A tyrosine just past the end of a strand marks this site on Exported protein from Bordetella, and the third heavy-chain loop of the starting antibody Fv hydrogen-bonds to it. All structures and binding effects described here are computed, and none has been measured.

Target sequence: MLRPIATALFAMAALPAQSDPISIKPGQAAVLVSYYELRGCQALAAPRLRLTQTATLGKATVVGSKHTISASGHCGHINAPVAQVIYRADKTGRERISWETRFQTRGRAPETGSADIIVLP

Starting design: VH: QVQLVQSGAEVKKPGSSVKVSCKASGYTFTDHSMHWVRQAPGQGLEWIGVINPYNGKTAYNQKFKGRATITADKSTSTAYMELSSLRSEDTAVYYCARARVDMTQVINLLAVWGQGTLVTVSS VL: QIQLTQSPSSLSASVGDRVTITCSASSSLIQIYWYQQKPGKAPKAWIYKSFNLESGVPSRFSGSGSGTDYTLTISSLQPEDFATYYCQQGGGGIWTFGGGTKVEIK

In silico complex, binder last:
Amino acid sequence: MLRPIATALFAMAALPAQSDPISIKPGQAAVLVSYYELRGCQALAAPRLRLTQTATLGKATVVGSKHTISASGHCGHINAPVAQVIYRADKTGRERISWETRFQTRGRAPETGSADIIVLP
Amino acid sequence: QVQLVQSGAEVKKPGSSVKVSCKASGYTFTDHSMHWVRQAPGQGLEWIGVINPYNGKTAYNQKFKGRATITADKSTSTAYMELSSLRSEDTAVYYCARARVDMTQVINLLAVWGQGTLVTVSS
Amino acid sequence: QIQLTQSPSSLSASVGDRVTITCSASSSLIQIYWYQQKPGKAPKAWIYKSFNLESGVPSRFSGSGSGTDYTLTISSLQPEDFATYYCQQGGGGIWTFGGGTKVEIK
């Protein structure tokens, strides 16, 4: 009994943002994620990000900022707090950065995220 | 199947106005902002503005403020872009494009595009 | 209003070449977006959130960068990659495009 190959291709072919490696060079930085949170069209504090697997070939940090976003269709432009994971590459190689996201909305379960990094020569 | 179908090509004289339509189907029209982008022959993309079809709020590229008017008709799921006081440099293909929605991540992407409407302004 | 400057404006390359396109912003950005456009066709969303490939985009494409400096790279150019590429940003609620980079066959 062979398992359908389509199941494995489906997971890979769905191309979730987290599964594609990010190519970067030493000395460069990348924003891995940028989160905001709304209730209706009112901005809440940004979701809380916590690194669960941090960098060994560089540095990963969680940074807060404010931005005007066009993120929700019917809400238009909103000035919102944004939480980001920023990766700064130092050494060549491959690693994974992982984080947990805790939302301000009551009853919304935390989510996990990750990014695969390839630091090229 | 999400689809944006625009009105046909137009030939206009300088000083006149043009109104391009963009009929949306395959999604809830009021859940996504609608953008307008133009491209003069051999030139790059130029953002004109955006409408939130839910509440009618707009924002415009400063270059077009005062000449461009973006509207939406919820009952027909149709967005419109009107450009007044036309000049020869307004000759371009005009696109409507729908933004992607994500409820928690910042995504400023024009994911779906109309076919384009050629507007030619000539004497 | 944030200005995006793409470089080069055009380039000629051969199949198999590594191609790098740059996009520089007049102020720091959260993220940048890339579009591919072929002659006579509407642009297609290509890379979102600076380095995430849209569905169907070949893995030879990659995006990188942060702050004011971003790149799109094609590791081994293929015949179907000859097109114009545009960067775009939407921070601050006013959207802007770079001037485009035309990739032509040599």

Antibody residues carry H: for the heavy chain or L: for the light chain, and target residues have no prefix. Numbering is sequential along each chain. Each trial is compared with the reference, the best design up to that point.

## Trial 1: H:Asn52

What does serine in place of H:Asn52, in CDR-H2, do?

Result: The edit is predicted to stabilize the complex, and it enters the reference. Asparagine lies against His74 and hydrogen-bonds to its backbone, whereas serine only grazes the loop from Gly73 to Gly76. Elsewhere, H:Lys57 gains a hydrogen bond to the His77 backbone, while L:Gln31 lets go of Ser34 and L:Phe51 of Val31. The smaller side chain may let this target loop settle more comfortably.

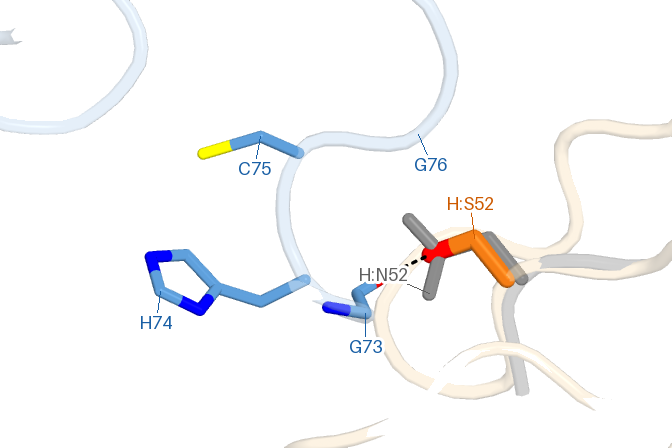
Serine in place of H:Asn52 beside Gly73 to Gly76, with the old side chain gray, the new one orange and target residues blue. Throughout, dashed lines are the polar contacts of just the one model drawn; some don't hold up in repeat predictions, and the text doesn't count them.

## Trial 2: H:Val106

What follows from serine in place of H:Val106, in CDR-H3?

Result: This is predicted to destabilize the complex greatly, so valine stays. Valine pairs its backbone with that of Ser34 and rests against Ser34 and Val82. The serine variant cannot be placed reliably on the target, so its contacts are unknown. A small polar group probably cannot replace valine's nonpolar packing.

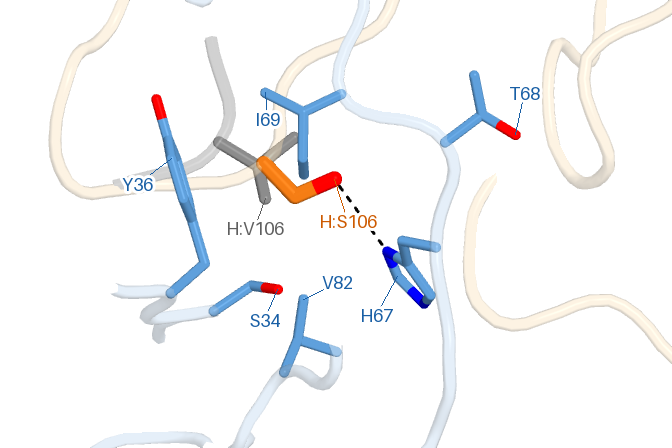
Serine in place of H:Val106, with Ser34, Ile69 and Val82.

## Trial 3: H:His32 and H:Val106

How does the design fare with tyrosine in place of H:His32 and leucine in place of H:Val106?

Result: Together they are predicted to destabilize the complex, and neither is kept. In CDR-H1, tyrosine skims Gly73 just as histidine does. Leucine retains the backbone bond to Ser34 but trades packing against Ser34 and Val82 for Ile69. Its longer shape may fit less well, although the paired edits leave the cause open.

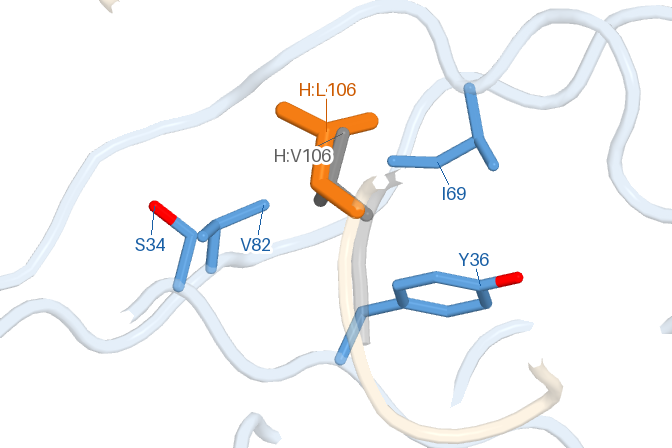
Leucine in place of H:Val106, with Ser34, Tyr36, Ile69 and Val82.

## Trial 4: H:Gln105

What about methionine in place of H:Gln105, also in CDR-H3?

Result: Methionine is predicted to destabilize the complex, and glutamine remains. Both lie against Tyr35, and methionine also reaches Val33. The added contact does not explain the loss; perhaps a polar amide suits these surroundings better.

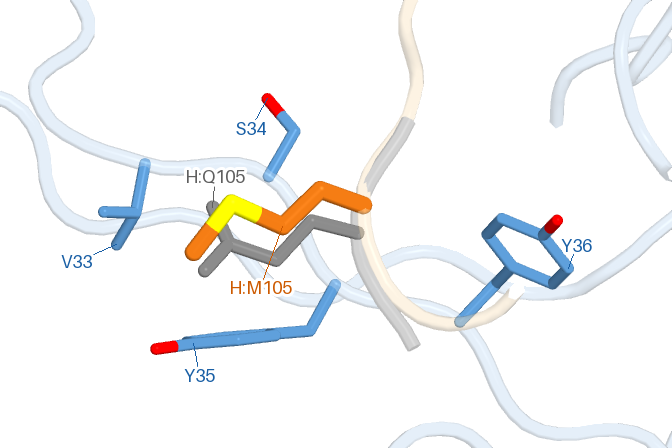
Methionine in place of H:Gln105, alongside Val33 to Tyr36.

## Trial 5: L:Ile30

What happens with proline in place of L:Ile30, in CDR-L1?

Result: The prediction is a destabilized complex, so the reference stands. Proline keeps isoleucine's contact with His67, while H:Val106 gains contact with Tyr36 and H:Met103 leaves Ser72. Proline's short ring may cover the target less well or constrain the antibody loop.

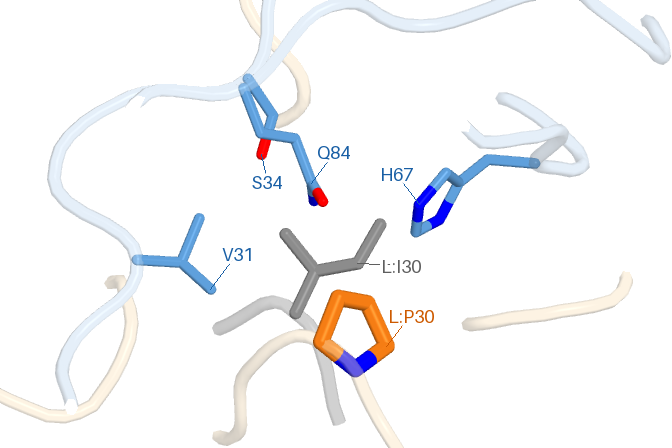
Proline in place of L:Ile30, with Val31, Ser34, His67 and Gln84.

## Trial 6: L:Ile30

And threonine in place of L:Ile30?

Result: It too is predicted to destabilize the complex and is dropped. The His67 contact persists, so the contacts alone give no reason. Threonine branches like isoleucine but is smaller and polar, suggesting that nonpolar bulk matters here.

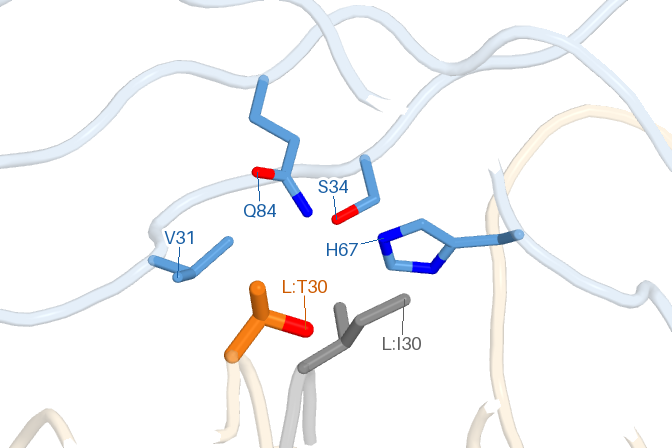
Threonine in place of L:Ile30, near His67 and Gln84.

## Trial 7: H:Thr104

What is the effect of glutamate in place of H:Thr104, in CDR-H3?

Result: Predicted stability is about the same, and threonine stays. Glutamate preserves the backbone bond to Tyr36 and the packing against Tyr35, but loses Phe103. It forms a salt bridge with Arg108 while approaching the negatively charged Glu111, so attraction and repulsion may cancel.

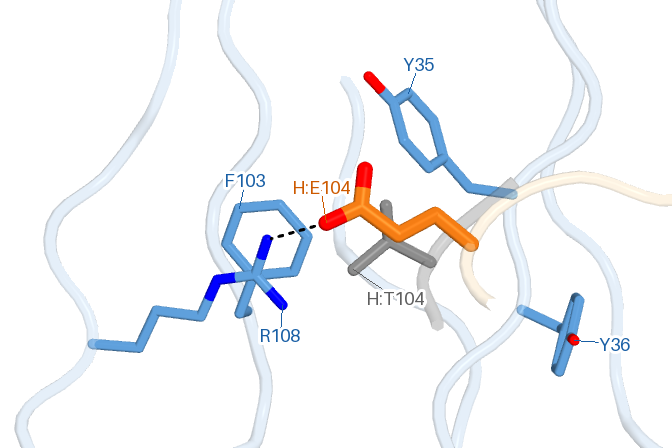
Glutamate in place of H:Thr104, with Tyr35, Tyr36, Phe103 and Arg108.

## Trial 8: H:Asp102 and L:Leu53

What comes of glycine in place of H:Asp102 with tyrosine in place of L:Leu53?

Result: The pair is predicted to leave stability essentially unchanged and is not adopted. In CDR-H3, glycine keeps the backbone hydrogen bond to Tyr36, which needs no side chain. In CDR-L2, leucine's faint contact with Asp20 disappears.

The antibody also shifts. The H:Met103 backbone bonds to Tyr36 and H:Asn108 engages Ser70, while H:Lys57 loses His77 and H:Met103 loses Ser72. These exchanges may balance out.

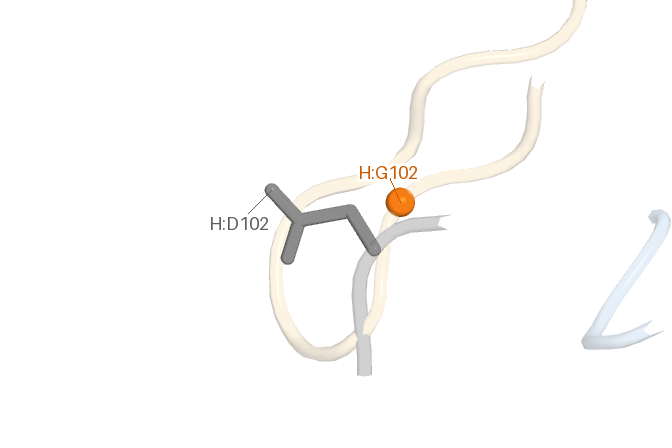
Glycine in place of H:Asp102, with no target residue near enough to draw.

## Trial 9: H:Ala59

How does glutamine in place of H:Ala59, in CDR-H2, compare?

Result: Little change in stability is predicted, so alanine remains. Alanine scarcely reaches His77, whereas glutamine lies against it and forms a hydrogen bond. Elsewhere, L:Arg18 comes near Lys25, another positive charge. That repulsion, or the cost of taking an amide out of water, could offset the new bond.

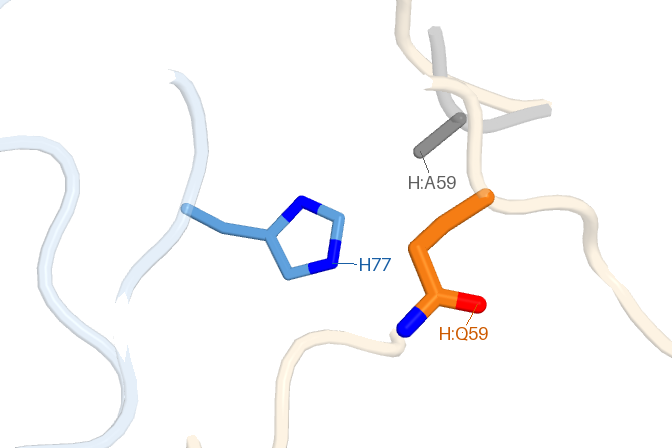
Glutamine in place of H:Ala59, beside His77.

## Trial 10: H:Asn55 and L:Leu53

What do aspartate in place of H:Asn55 and histidine in place of L:Leu53 do together?

Result: They are predicted neither to stabilize nor to destabilize the complex appreciably, and the reference holds. Histidine turns a glancing contact with Asp20 into a hydrogen bond. In CDR-H2, aspartate loses asparagine's light touch on His74, and H:Lys57 loses its bond to His77. One polar gain seems to be traded for a loss elsewhere.

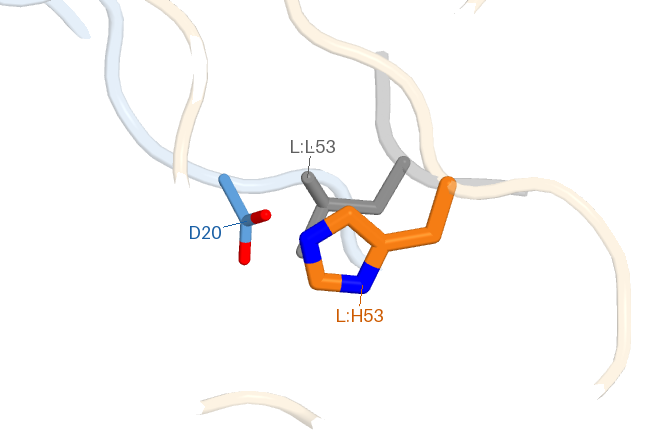
Histidine in place of L:Leu53, beside Asp20.

## Trial 11: H:Thr30 and H:Ser52

What happens with leucine in place of H:Thr30 and asparagine in place of H:Ser52?

Result: The combination is predicted to destabilize the complex and is set aside. Leucine in CDR-H1, like threonine, only brushes the His74 loop. Asparagine presses against His74 and Gly76 more closely than serine does, and H:Lys57 loses its bond to His77. This agrees with the preference for serine in trial 1, though leucine may contribute.

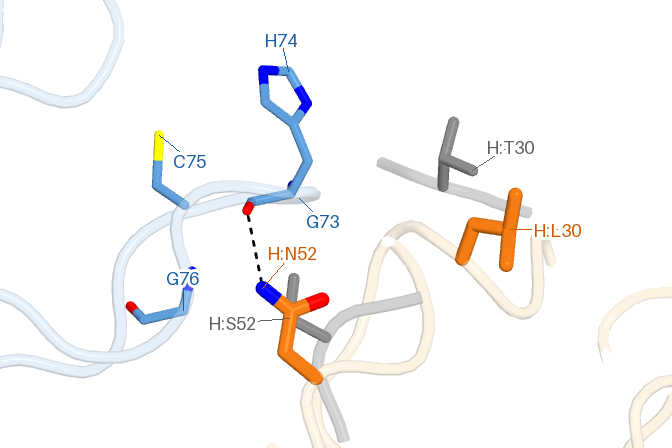
Asparagine in place of H:Ser52 and leucine in place of H:Thr30, with Gly73 to Gly76.

## Trial 12: L:Ile30

How does leucine in place of L:Ile30 fare?

Result: The complex is predicted to be about equally stable, and isoleucine is retained. Leucine meets His67, as every residue tried here does. Since leucine is tolerated while proline and threonine fall short, the position appears to prefer a sizeable aliphatic side chain.

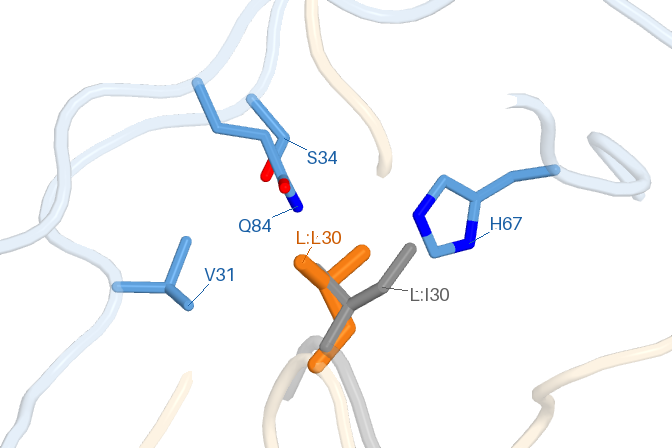
Leucine in place of L:Ile30, near His67 and Gln84.

## Trial 13: H:Tyr54

What does lysine in place of H:Tyr54, in CDR-H2, bring?

Result: Lysine is predicted to destabilize the complex, so tyrosine stays. Either residue rests against His74, but with lysine, H:Thr104 loses contact with Phe103. A flat aromatic ring probably partners the histidine better than a flexible, charged chain.

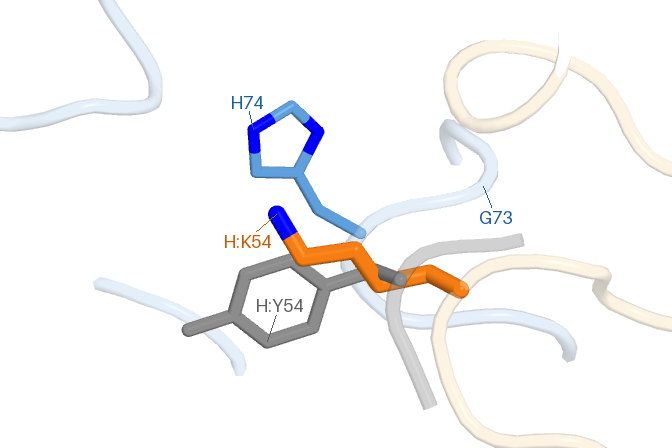
Lysine in place of H:Tyr54, with Gly73 and His74.

## Trial 14: H:Asp102 and L:Gly90

What follows from histidine in place of H:Asp102 and isoleucine in place of L:Gly90?

Result: These edits are predicted to stabilize the complex, and both join the reference. Histidine keeps the backbone bond to Tyr36 and adds packing against Leu15. In CDR-L3, isoleucine reaches Thr68, where glycine makes no lasting contact.

As the antibody repositions, the H:Met103 backbone bonds to Tyr36, and H:Thr104 touches and hydrogen-bonds to Glu111. H:Lys57 releases His77, and H:Met103 leaves Ser72. Added packing plausibly helps, but neither edit can be credited alone.

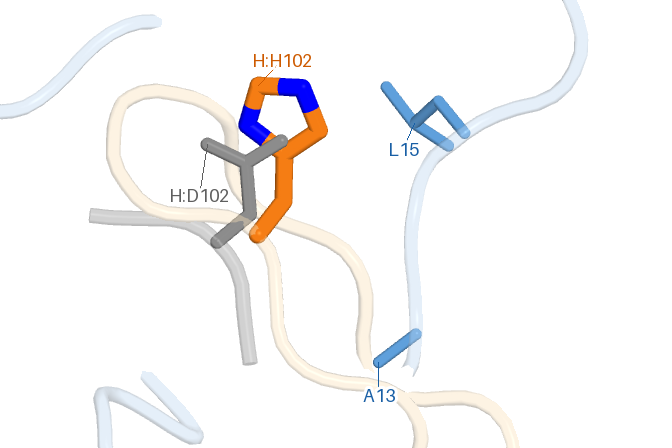
Histidine in place of H:Asp102, with Ala13 and Leu15.

## Trial 15: L:Phe51

What about arginine in place of L:Phe51, in CDR-L2?

Result: Predicted stability hardly moves, and phenylalanine is kept. Arginine preserves the packing against Ile22 and Ala30 and adds a hydrogen bond to the Ala29 backbone, while H:Thr104 loses its packing against Glu111. Arginine's long hydrocarbon stem may stand in for the ring.

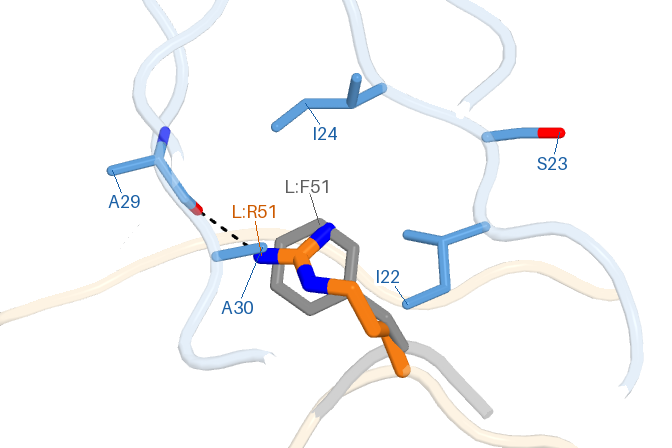
Arginine in place of L:Phe51, with Ile22, Ala29 and Ala30.

## Trial 16: H:Ala111

What is the effect of aspartate in place of H:Ala111, in CDR-H3?

Result: Aspartate is predicted to stabilize the complex and is carried forward. Neither residue has a persistent contact with the target. Elsewhere, L:Trp95 gains packing against Ser70 and a hydrogen bond to His77, while H:Val50 loses contact with His77. No direct contact explains the gain, which may come through the shape of the loop's base.

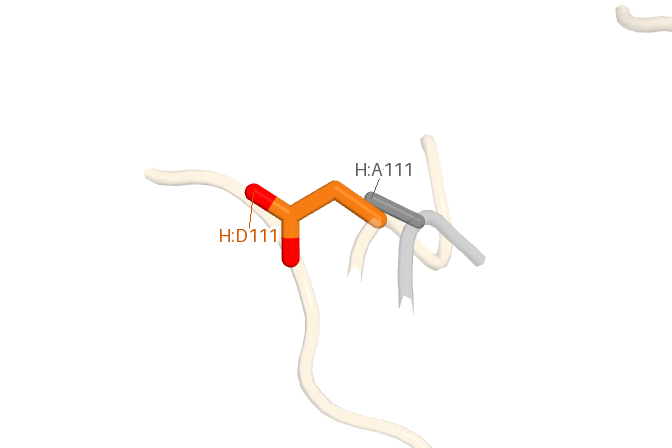
Aspartate in place of H:Ala111, with no target residue close enough to show.

## What does this target want from a binder?

The best design overall carries H:Ser52, H:His102, H:Asp111 and L:Ile90. Together, these edits are predicted to stabilize the complex greatly relative to the start, and the interface is modelled with confidence.

Final design: VH: QVQLVQSGAEVKKPGSSVKVSCKASGYTFTDHSMHWVRQAPGQGLEWIGVISPYNGKTAYNQKFKGRATITADKSTSTAYMELSSLRSEDTAVYYCARARVHMTQVINLLDVWGQGTLVTVSS VL: QIQLTQSPSSLSASVGDRVTITCSASSSLIQIYWYQQKPGKAPKAWIYKSFNLESGVPSRFSGSGSGTDYTLTISSLQPEDFATYYCQQIGGGIWTFGGGTKVEIK

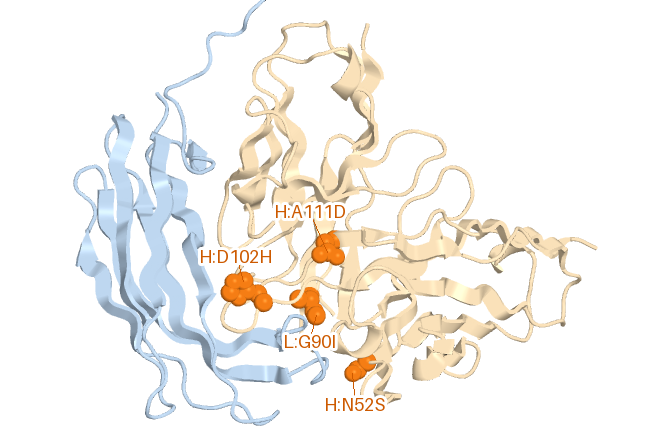
The whole final complex, with the target pale blue, the binder pale orange and side chains that differ from the start as orange spheres.

The predictions favor a CDR-H3 that pairs its backbone with Ser34 and Tyr36, through H:Val106 and H:Thr104. Compact, nonpolar valine is preferred at H:106 and glutamine at H:105, while H:104 accepts threonine or glutamate. At the His74 loop, they favor an aromatic ring at H:54 and a small serine at H:52, which bonds to the His74 backbone in the final model.

On the light chain, L:30 suits isoleucine or leucine against His67, and L:51 accepts phenylalanine or arginine over Ile22 and Ala30. Histidine at H:102 and isoleucine at L:90 are favored as a pair, and aspartate at H:111 is favored without a steady target contact of its own.

The predictions argue against serine at H:106 above all, and also against methionine at H:105, asparagine at H:52, lysine at H:54, and proline or threonine at L:30. An extra hydrogen bond or salt bridge is not enough to recommend an edit, particularly when it brings like charges together or costs a contact elsewhere.